# Fitting a nanobody to ribosomal protein uL24

This site on large ribosomal subunit protein uL24 posed a mixed chemical problem. Its strands and loops put glutamates and lysines alongside aromatic rings and exposed backbone. A binder had to accommodate both signs of charge and cover nonpolar surface, while replacing the hydrogen bonds that any buried polar group would have made with water.

Target sequence: MSEKPRKQRKKRENASHHRKRKIMSSNLSEELRDEYGTRSLPVREGDEVEIMRGQFKGYVNKVAEVDRRNEKIYVEKVTVEKADESKEPYGIHPSNLKITDLDLSDPWRKEKVENIAEEEGS

Starting nanobody sequence: EVQLVESGGGLVQPGRSLTLSCAASGSKISRYEMGWYRQAPGKQRELVAAIIAQHGQYADSVKGRFTISRDNAKNSIYLQMNSLRPEDTALYYCARAYRSSNLPDYWGQGTQVTVSS

In silico complex, binder last:
């Protein structure tokens, strides 16, 4: 797992990568906040999200892709038409999304999220 | 308990215009892709127009003539049909889709549009 813990403490690499590694978290719906005891979580492919701002405001669908480099999240069926009539995915900043249902098919994510809920409930 | 109710169909002459309305209840349509479909006698039901948020998409046969729109405050969608042709004659259905489904999960009863001299 962690082979070099002392190296982790002294990482200038962490400082230099901080600007490149974006936190891709979105606010949770009120129901999910009540259930899990946190206001936001990192967005995953398969999560259900509501678009909170912009030209797609109000639409709800699943996350198709998370692009951490460009800090964009792509929602299923959310596209724009180019001049040549082809469709291009429309990227949405995580701050403009609200998670309305979590994809917990990954058992590691499921455990992590449930541990947050237990800690906040105490 | 989701209900979709179409209205505005009728008999019109070629080249005229008609506006269809679909009022929804039991569901907040702002969350969903909404669409208009049509079915002519002996033909398969086909997508005419769909709307996600305020962005409409159209079948090639109706581009430039038909406009889908949405009024979230009235929980309704509309289809403005201009320059109607006899081949637009069909039963028009309002439909709701959730998520990435290729098939809507709720349908209206349909409203008849007949374009004839």
């Amino acid at each position: 797992m962690s082979e070099k813990p002392r190296k982790q403490r002294k990482k200038r690499e962490n400082a230099s990568h901080h600007r490149k590694r974006k936190i891709m978290s979105s606010n949770l719906s009120e129901e999910l906040r009540d259930e899990y005891g946190t206001r936001s979580l990192p967005v995953r492919e398969g999560d259900e999200v509501e678009i909170m701002r912009g030209q797609f405001k109000g639409y709800v669908n699943k996350v198709a892709e998370v692009d951490r480099r460009n800090e964009k999240i792509y929602v299923e069926k959310v596209t724009v038409e180019k001049a040549d009539e082809s469709k291009e995915p429309y990227g949405i900043h995580p701050s403009n999304l609200k998670i309305t249902d979590l994809d917990l098919s990954d058992p590691w994510r499921k455990e992590k999220v449930e541990n947050i809920a237990e800690e906040e409930g105490s | 308990e989701v209900q979709l109710v179409e209205s505005g169909g009728g008999l019109v002459q070629p080249g005229r215009s008609l506006t269809l309305s679909c009022a929804a209840s039991g569901s907040k349509i702002s969350r969903y892709e909404m669409g208009w479909y049509r079915q002519a006698p002996g033909k398969q039901r086909e997508l005419v127009a769909a709307i996600i948020a305020q962005h409409g998409q159209y079948a090639d046969s109706v581009k430039g003539r038909f406009t889908i729109s949405r009024d979230n405050a009235k929980n309704s969608i509309y289809l403005q049909m201009n320059s109607l042709r006899p081949e637009d004659t069909a039963l028009y259905y309002c439909a709701r889709a959730y998520r990435s489904s290729n098939l809507p999960d709720y349908w209206g009863q349909g409203t008849q549009v007949t374009v004839s001299s």

The structures and binding outcomes below were all computed, and none was measured. Residues are numbered sequentially along each chain, without an antibody numbering scheme.

In the starting model, binder Arg31 and Glu33 in CDR1 formed salt bridges with target Glu50 and Lys77, respectively. CDR2 sat against target Phe56 and Tyr59, and CDR3 reached target Glu48, Asn61 and Lys77. Each design was compared with the incumbent, meaning the best design up to that point.

## 1. H55V

A quick pass on H55V suggested no real change in predicted binding. Binder His55, in CDR2, had hydrogen bonded to target Gln55 and rested against both Gln55 and Phe56. Valine kept the packing without the hydrogen bond, which suggested that the bond contributed little on balance. The starting design stayed the incumbent.

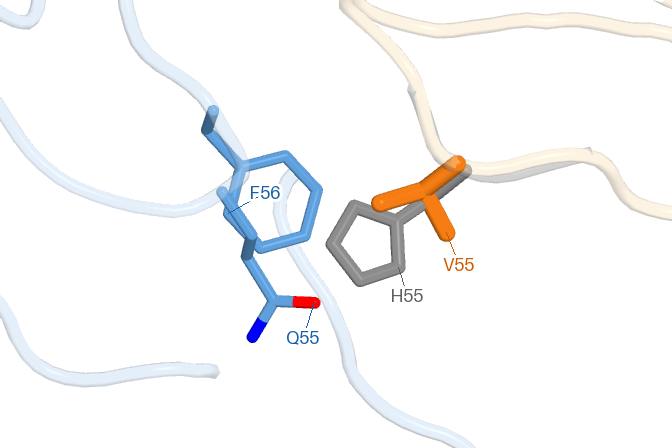
H55V is shown with the old side chain in gray, the new one in orange, and target Gln55 and Phe56 in blue. Here and below, any dashes link polar atoms that lie close in one sampled model; only those that persist from model to model count as bonds in the text.

## 2. S101G

Honestly, the S101G mutant looked like a big step backward in the predictions, and it was dropped. Binder Ser101, in CDR3, had made a backbone hydrogen bond to target Lys77, and the mutant could not be placed reliably. Glycine can form the same bond, so the cost may have come from a floppier loop.

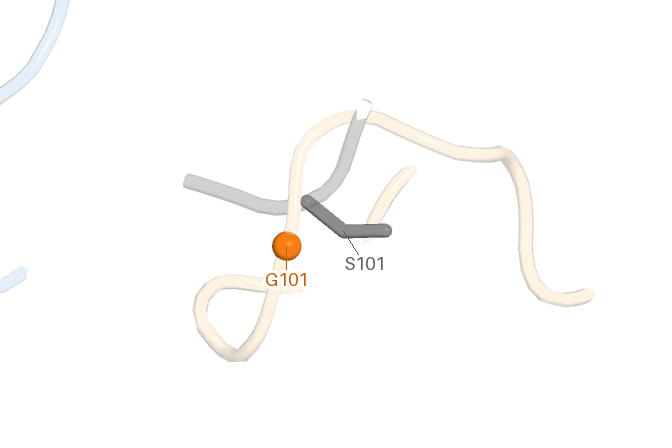
S101G is overlaid on the incumbent's pose, with no target residue near enough to draw.

## 3. R31Y

The verdict on R31Y was reduced predicted binding, so arginine stayed. Binder Arg31 had paired with target Glu50, lain against target Val60 and hydrogen bonded to that valine backbone to backbone. The mutant gave no trustworthy pose, but a neutral tyrosine cannot form a salt bridge, which offered a plausible explanation.

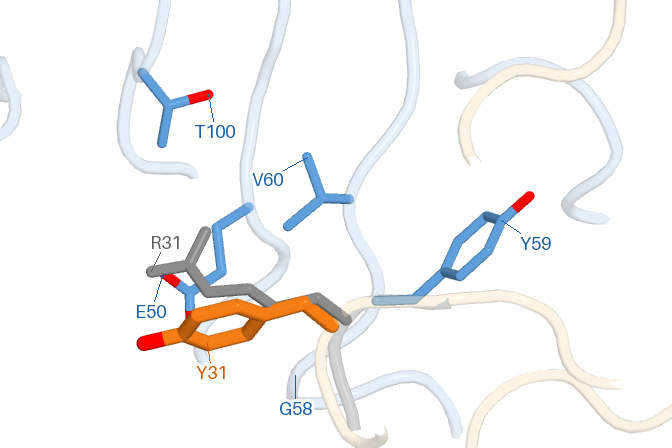
R31Y is shown with target Glu50, Gly58, Tyr59, Val60 and Thr100.

## 4. S100W

At a glance, S100W seemed to hurt modelled binding, and it was set aside. Binder Ser100, in CDR3, had only grazed target Asn61, Glu76 and Lys77. With tryptophan the binding mode became uncertain. A large indole may have been a poor fit beside these polar side chains.

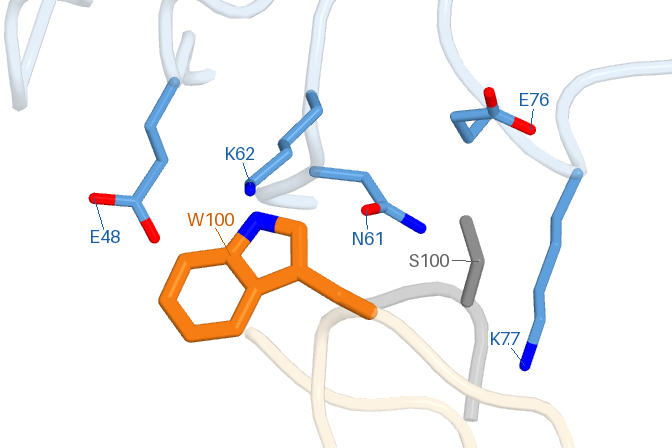
S100W is shown among target Glu48, Asn61, Lys62, Glu76 and Lys77.

## 5. S100D

Frankly, the S100D mutant also looked like a step backward in predicted binding. Serine's light contact with target Asn61, Glu76 and Lys77 gave way to an unresolved pose. Aspartate might have been repelled by Glu76, but with tryptophan losing too, the simpler inference was that a small, neutral residue suited this spot. Ser100 stayed.

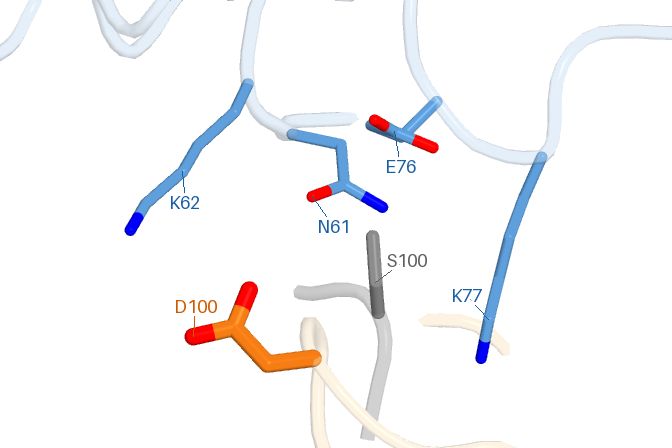
S100D is shown beside target Asn61, Lys62, Glu76 and Lys77.

## 6. R99W

The computed verdict on R99W was sharply reduced binding, and the incumbent held. Binder Arg99, in CDR3, had packed and formed a salt bridge with target Glu48 and bonded through its backbone to target Asn61, despite the like charge of target Lys62 nearby. No dependable pose emerged for tryptophan, whose rigid rings may not have fitted where arginine could bend.

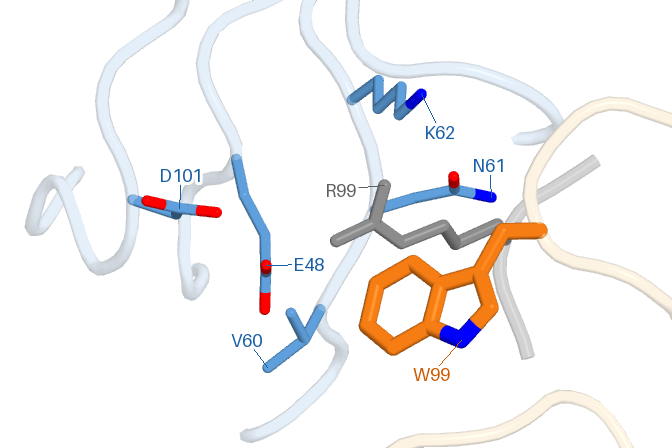
R99W is shown with target Glu48, Val60, Asn61, Lys62 and Asp101.

## 7. A53G

On a quick pass, A53G seemed to help predicted binding, and it became the incumbent. Binder Ala53, in CDR2, had pressed against target Phe56, whereas glycine only brushed target Gln55, Phe56 and Lys57. Nearby, binder Gln54 gained a backbone-to-backbone hydrogen bond with target Gln55, and binder His55 reached target Val80. Binder Asp60 also approached target Glu85, a potentially repulsive pairing. Removing the methyl group probably let the loop settle against the target's backbone, outweighing the lost packing.

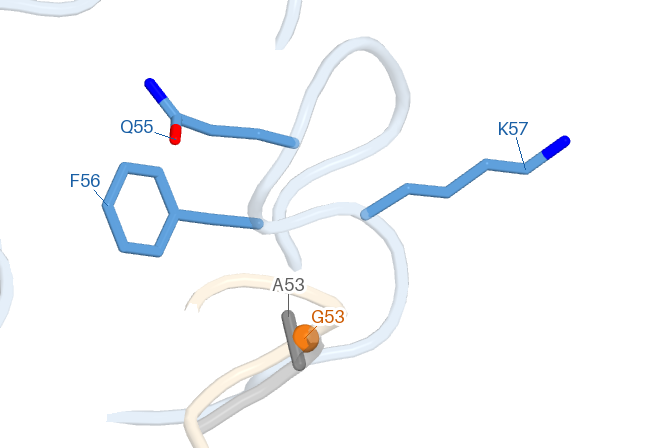
A53G is shown next to target Gln55, Phe56 and Lys57.

## 8. H55V

On the Gly53 background, the H55V mutant honestly looked like an improvement in predicted binding, and it was carried forward. Histidine had hydrogen bonded to target Gln55 and leaned on target Phe56 and Val80, while valine packed against Gln55 and Phe56. The same mutation had been neutral with Ala53, so the adjusted loop may have presented a compact hydrophobic side chain more favorably. A neutral mutation can be worth retesting once a neighbor changes.

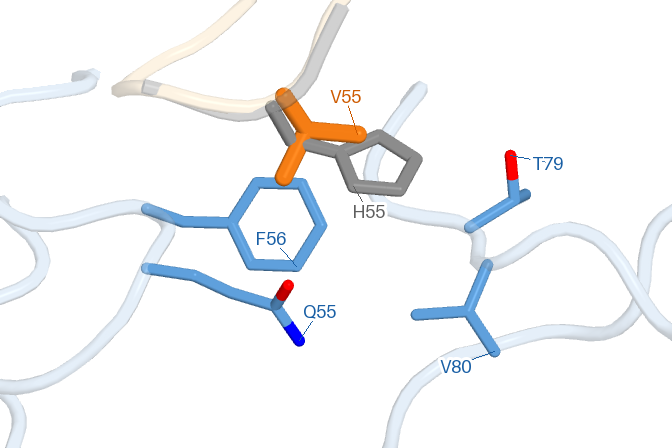
H55V is shown with target Gln55, Phe56, Thr79 and Val80.

## 9. I52P

The verdict on I52P was a large loss of predicted binding, so it was rejected. Binder Ile52, in CDR2, had nestled against target Phe56, Tyr59 and Lys77, and the proline version had no convincing placement. Proline has less reach and restricts the backbone, so it probably disturbed both packing and loop shape.

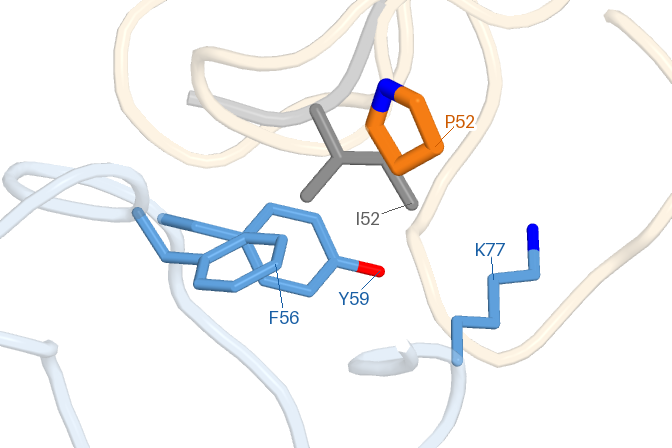
I52P is overlaid on the incumbent's pose beside target Phe56, Tyr59 and Lys77.

## 10. Y98R

A first look at Y98R suggested better predicted binding, making it the new incumbent. Both tyrosine and arginine at this CDR3 position made a backbone hydrogen bond to target Lys77. The gains came next door, where binder Arg99 picked up a hydrogen bond to the backbone of target Val60 and packing against target Asn61. The benefit therefore appeared indirect, perhaps through a shift in how CDR3 sat.

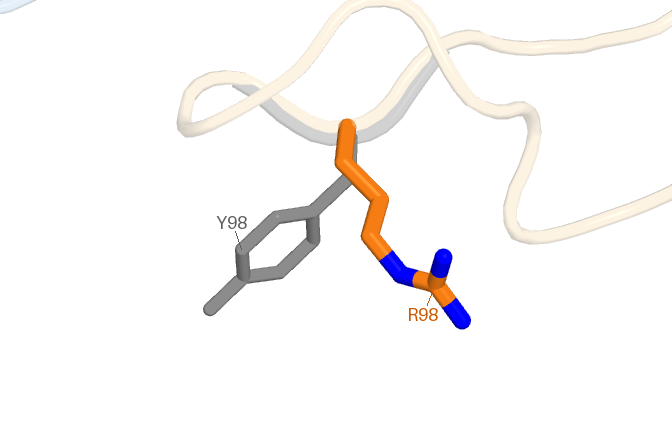
Y98R is shown with no target residue close enough to draw.

## 11. I52W

Honestly, the I52W mutant looked like a major setback for modelled binding, and isoleucine stayed. Its fit against target Phe56, Tyr59 and Lys77 gave way to a complex that could not be predicted with confidence. Tryptophan was probably too big. Together with proline, this suggested that the patch needed a particular shape as well as a nonpolar surface.

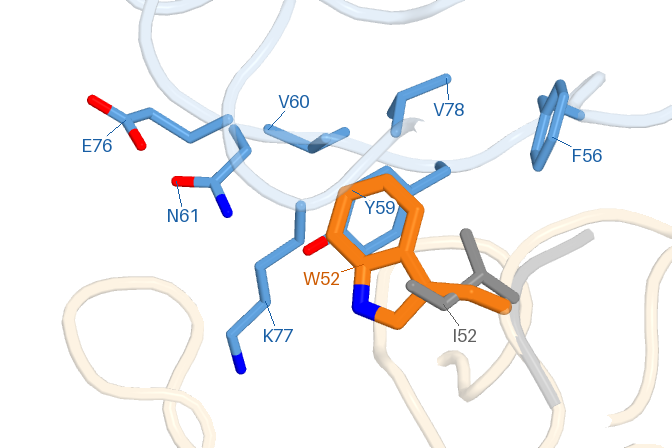
I52W is overlaid on the incumbent's pose among target residues including Phe56, Tyr59, Lys77 and Val78.

## 12. S101R

For S101R, the verdict was weaker predicted binding, and the incumbent stood. Serine's backbone hydrogen bond to target Lys77 disappeared, leaving arginine in only glancing contact with that lysine. Since glycine had also fared poorly, serine may have been helping to hold the backbone in position.

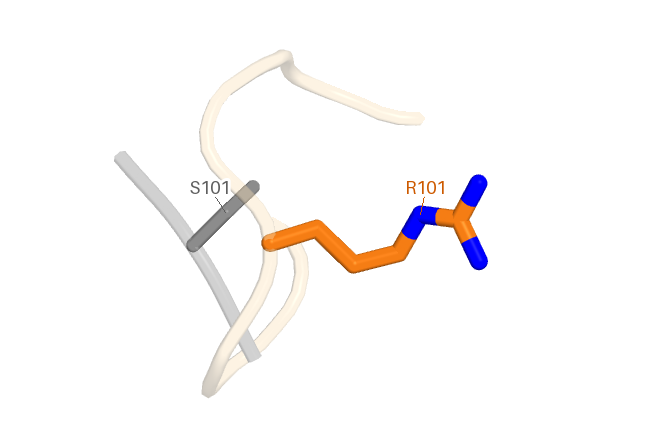
S101R is shown without target residues, none being within drawing range.

## 13. R99Y

On a quick pass, R99Y seemed to hurt predicted binding, and it was not kept. Tyrosine preserved the backbone hydrogen bond and packing with target Asn61 and added a hydrogen bond to target Glu48. However, it lost arginine's packing against target Val60 and its bond to that residue's backbone. As with tryptophan, an aromatic ring seemed a poor substitute for a flexible hydrogen bond donor.

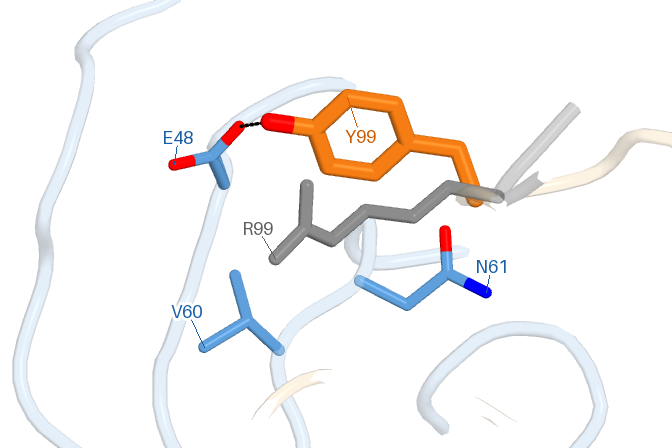
R99Y is shown with target Glu48, Val60 and Asn61.

## 14. R98K

Frankly, the R98K mutant looked like a wash in the predictions, so Arg98 remained. Lysine made the same backbone hydrogen bond to target Lys77. Either long, positive side chain apparently served, although the contacts did not reveal whether charge itself mattered.

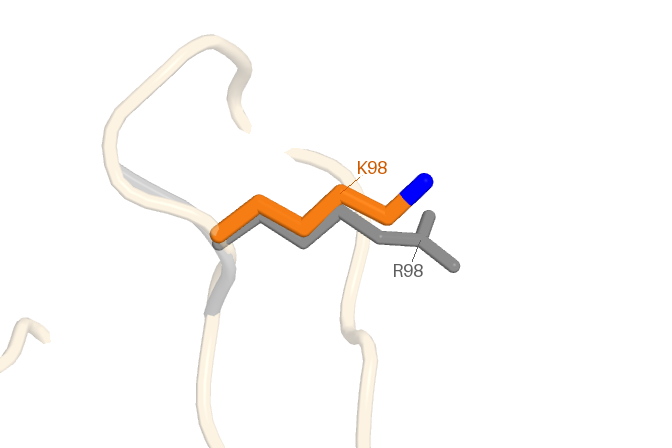
R98K is shown with no target residue near enough to include.

## 15. R99N

The verdict on R99N was essentially unchanged predicted binding, and Arg99 stayed. Asparagine lost arginine's packing but kept the hydrogen bonds to target Asn61 and the backbone of target Val60. Elsewhere, binder Asn102 gained a hydrogen bond to target Lys77, while binder Arg31 lost its salt bridge with target Glu50. Those changes may have offset each other, but the comparison with tyrosine suggested that reaching the Val60 backbone mattered more than carrying a charge.

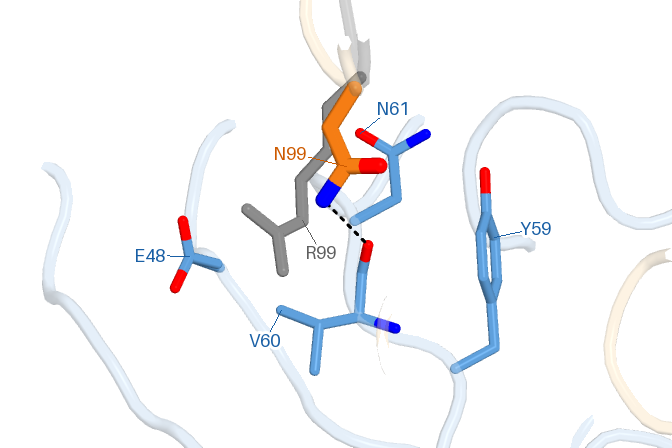
R99N is shown with target Glu48, Tyr59, Val60 and Asn61.

## 16. R31W

At a glance, R31W seemed to weaken computed binding, and it was dropped. Tryptophan retained the backbone pairing and packing with target Val60 but lost the salt bridge to target Glu50. Binder Arg99 regained its salt bridge with target Glu48, evidently without making up the difference. Both aromatic replacements thus pointed to a preference for a flexible, positive side chain at binder position 31.

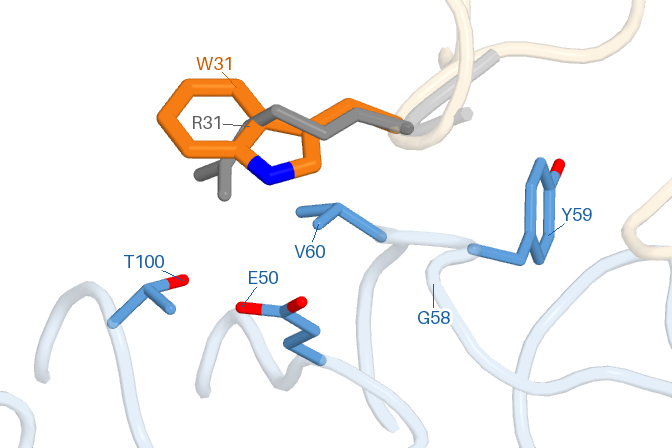
R31W is shown with target Glu50, Gly58, Tyr59, Val60 and Thr100.

## What the target wants from a binder

The best design carried A53G, H55V and Y98R. Its predicted binding ranked far above the start, and its interface was modelled with confidence.

Final nanobody sequence: EVQLVESGGGLVQPGRSLTLSCAASGSKISRYEMGWYRQAPGKQRELVAAIIGQVGQYADSVKGRFTISRDNAKNSIYLQMNSLRPEDTALYYCARARRSSNLPDYWGQGTQVTVSS

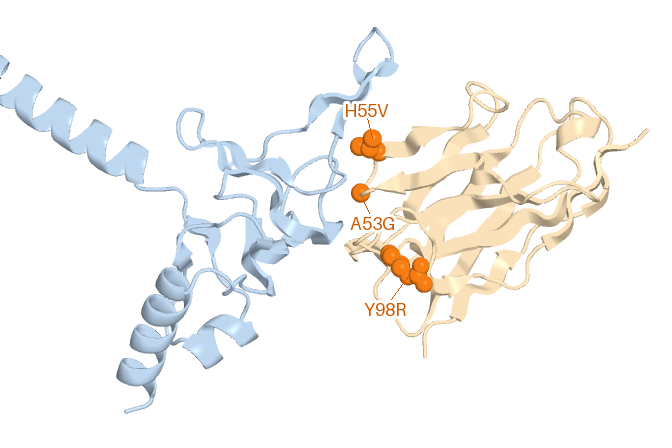
The whole final complex is shown with the target in pale blue, the binder in pale orange and the side chains that differ from the start as orange spheres.

Much of this interface ran through backbone hydrogen bonds. Binder Ser30, Arg31 and Gln54 paired with the backbones of target Tyr59, Val60 and Gln55, respectively, while the CDR3 backbone held target Asn61 and Lys77. Binder Glu33 and framework Lys63 formed salt bridges with target Lys77 and Glu81, and binder Gln57 hydrogen bonded to target Lys87, though these side chains were never varied.

In the binder's CDR1, the predictions favored arginine at 31, facing target Glu50. In CDR2 they favored isoleucine at 52 against the target's aromatic patch, glycine at 53 and, with that glycine present, valine at 55. In CDR3 they favored arginine or lysine at 98, a donor such as arginine or asparagine at 99 to reach the backbone of target Val60, and serines at 100 and 101.

They disfavored aromatics at binder positions 31 and 99, proline or tryptophan at 52, tryptophan or aspartate at 100, and glycine or arginine at 101. Overall, the models preferred compact hydrophobic contacts and loops able to meet the target's backbone over added bulk.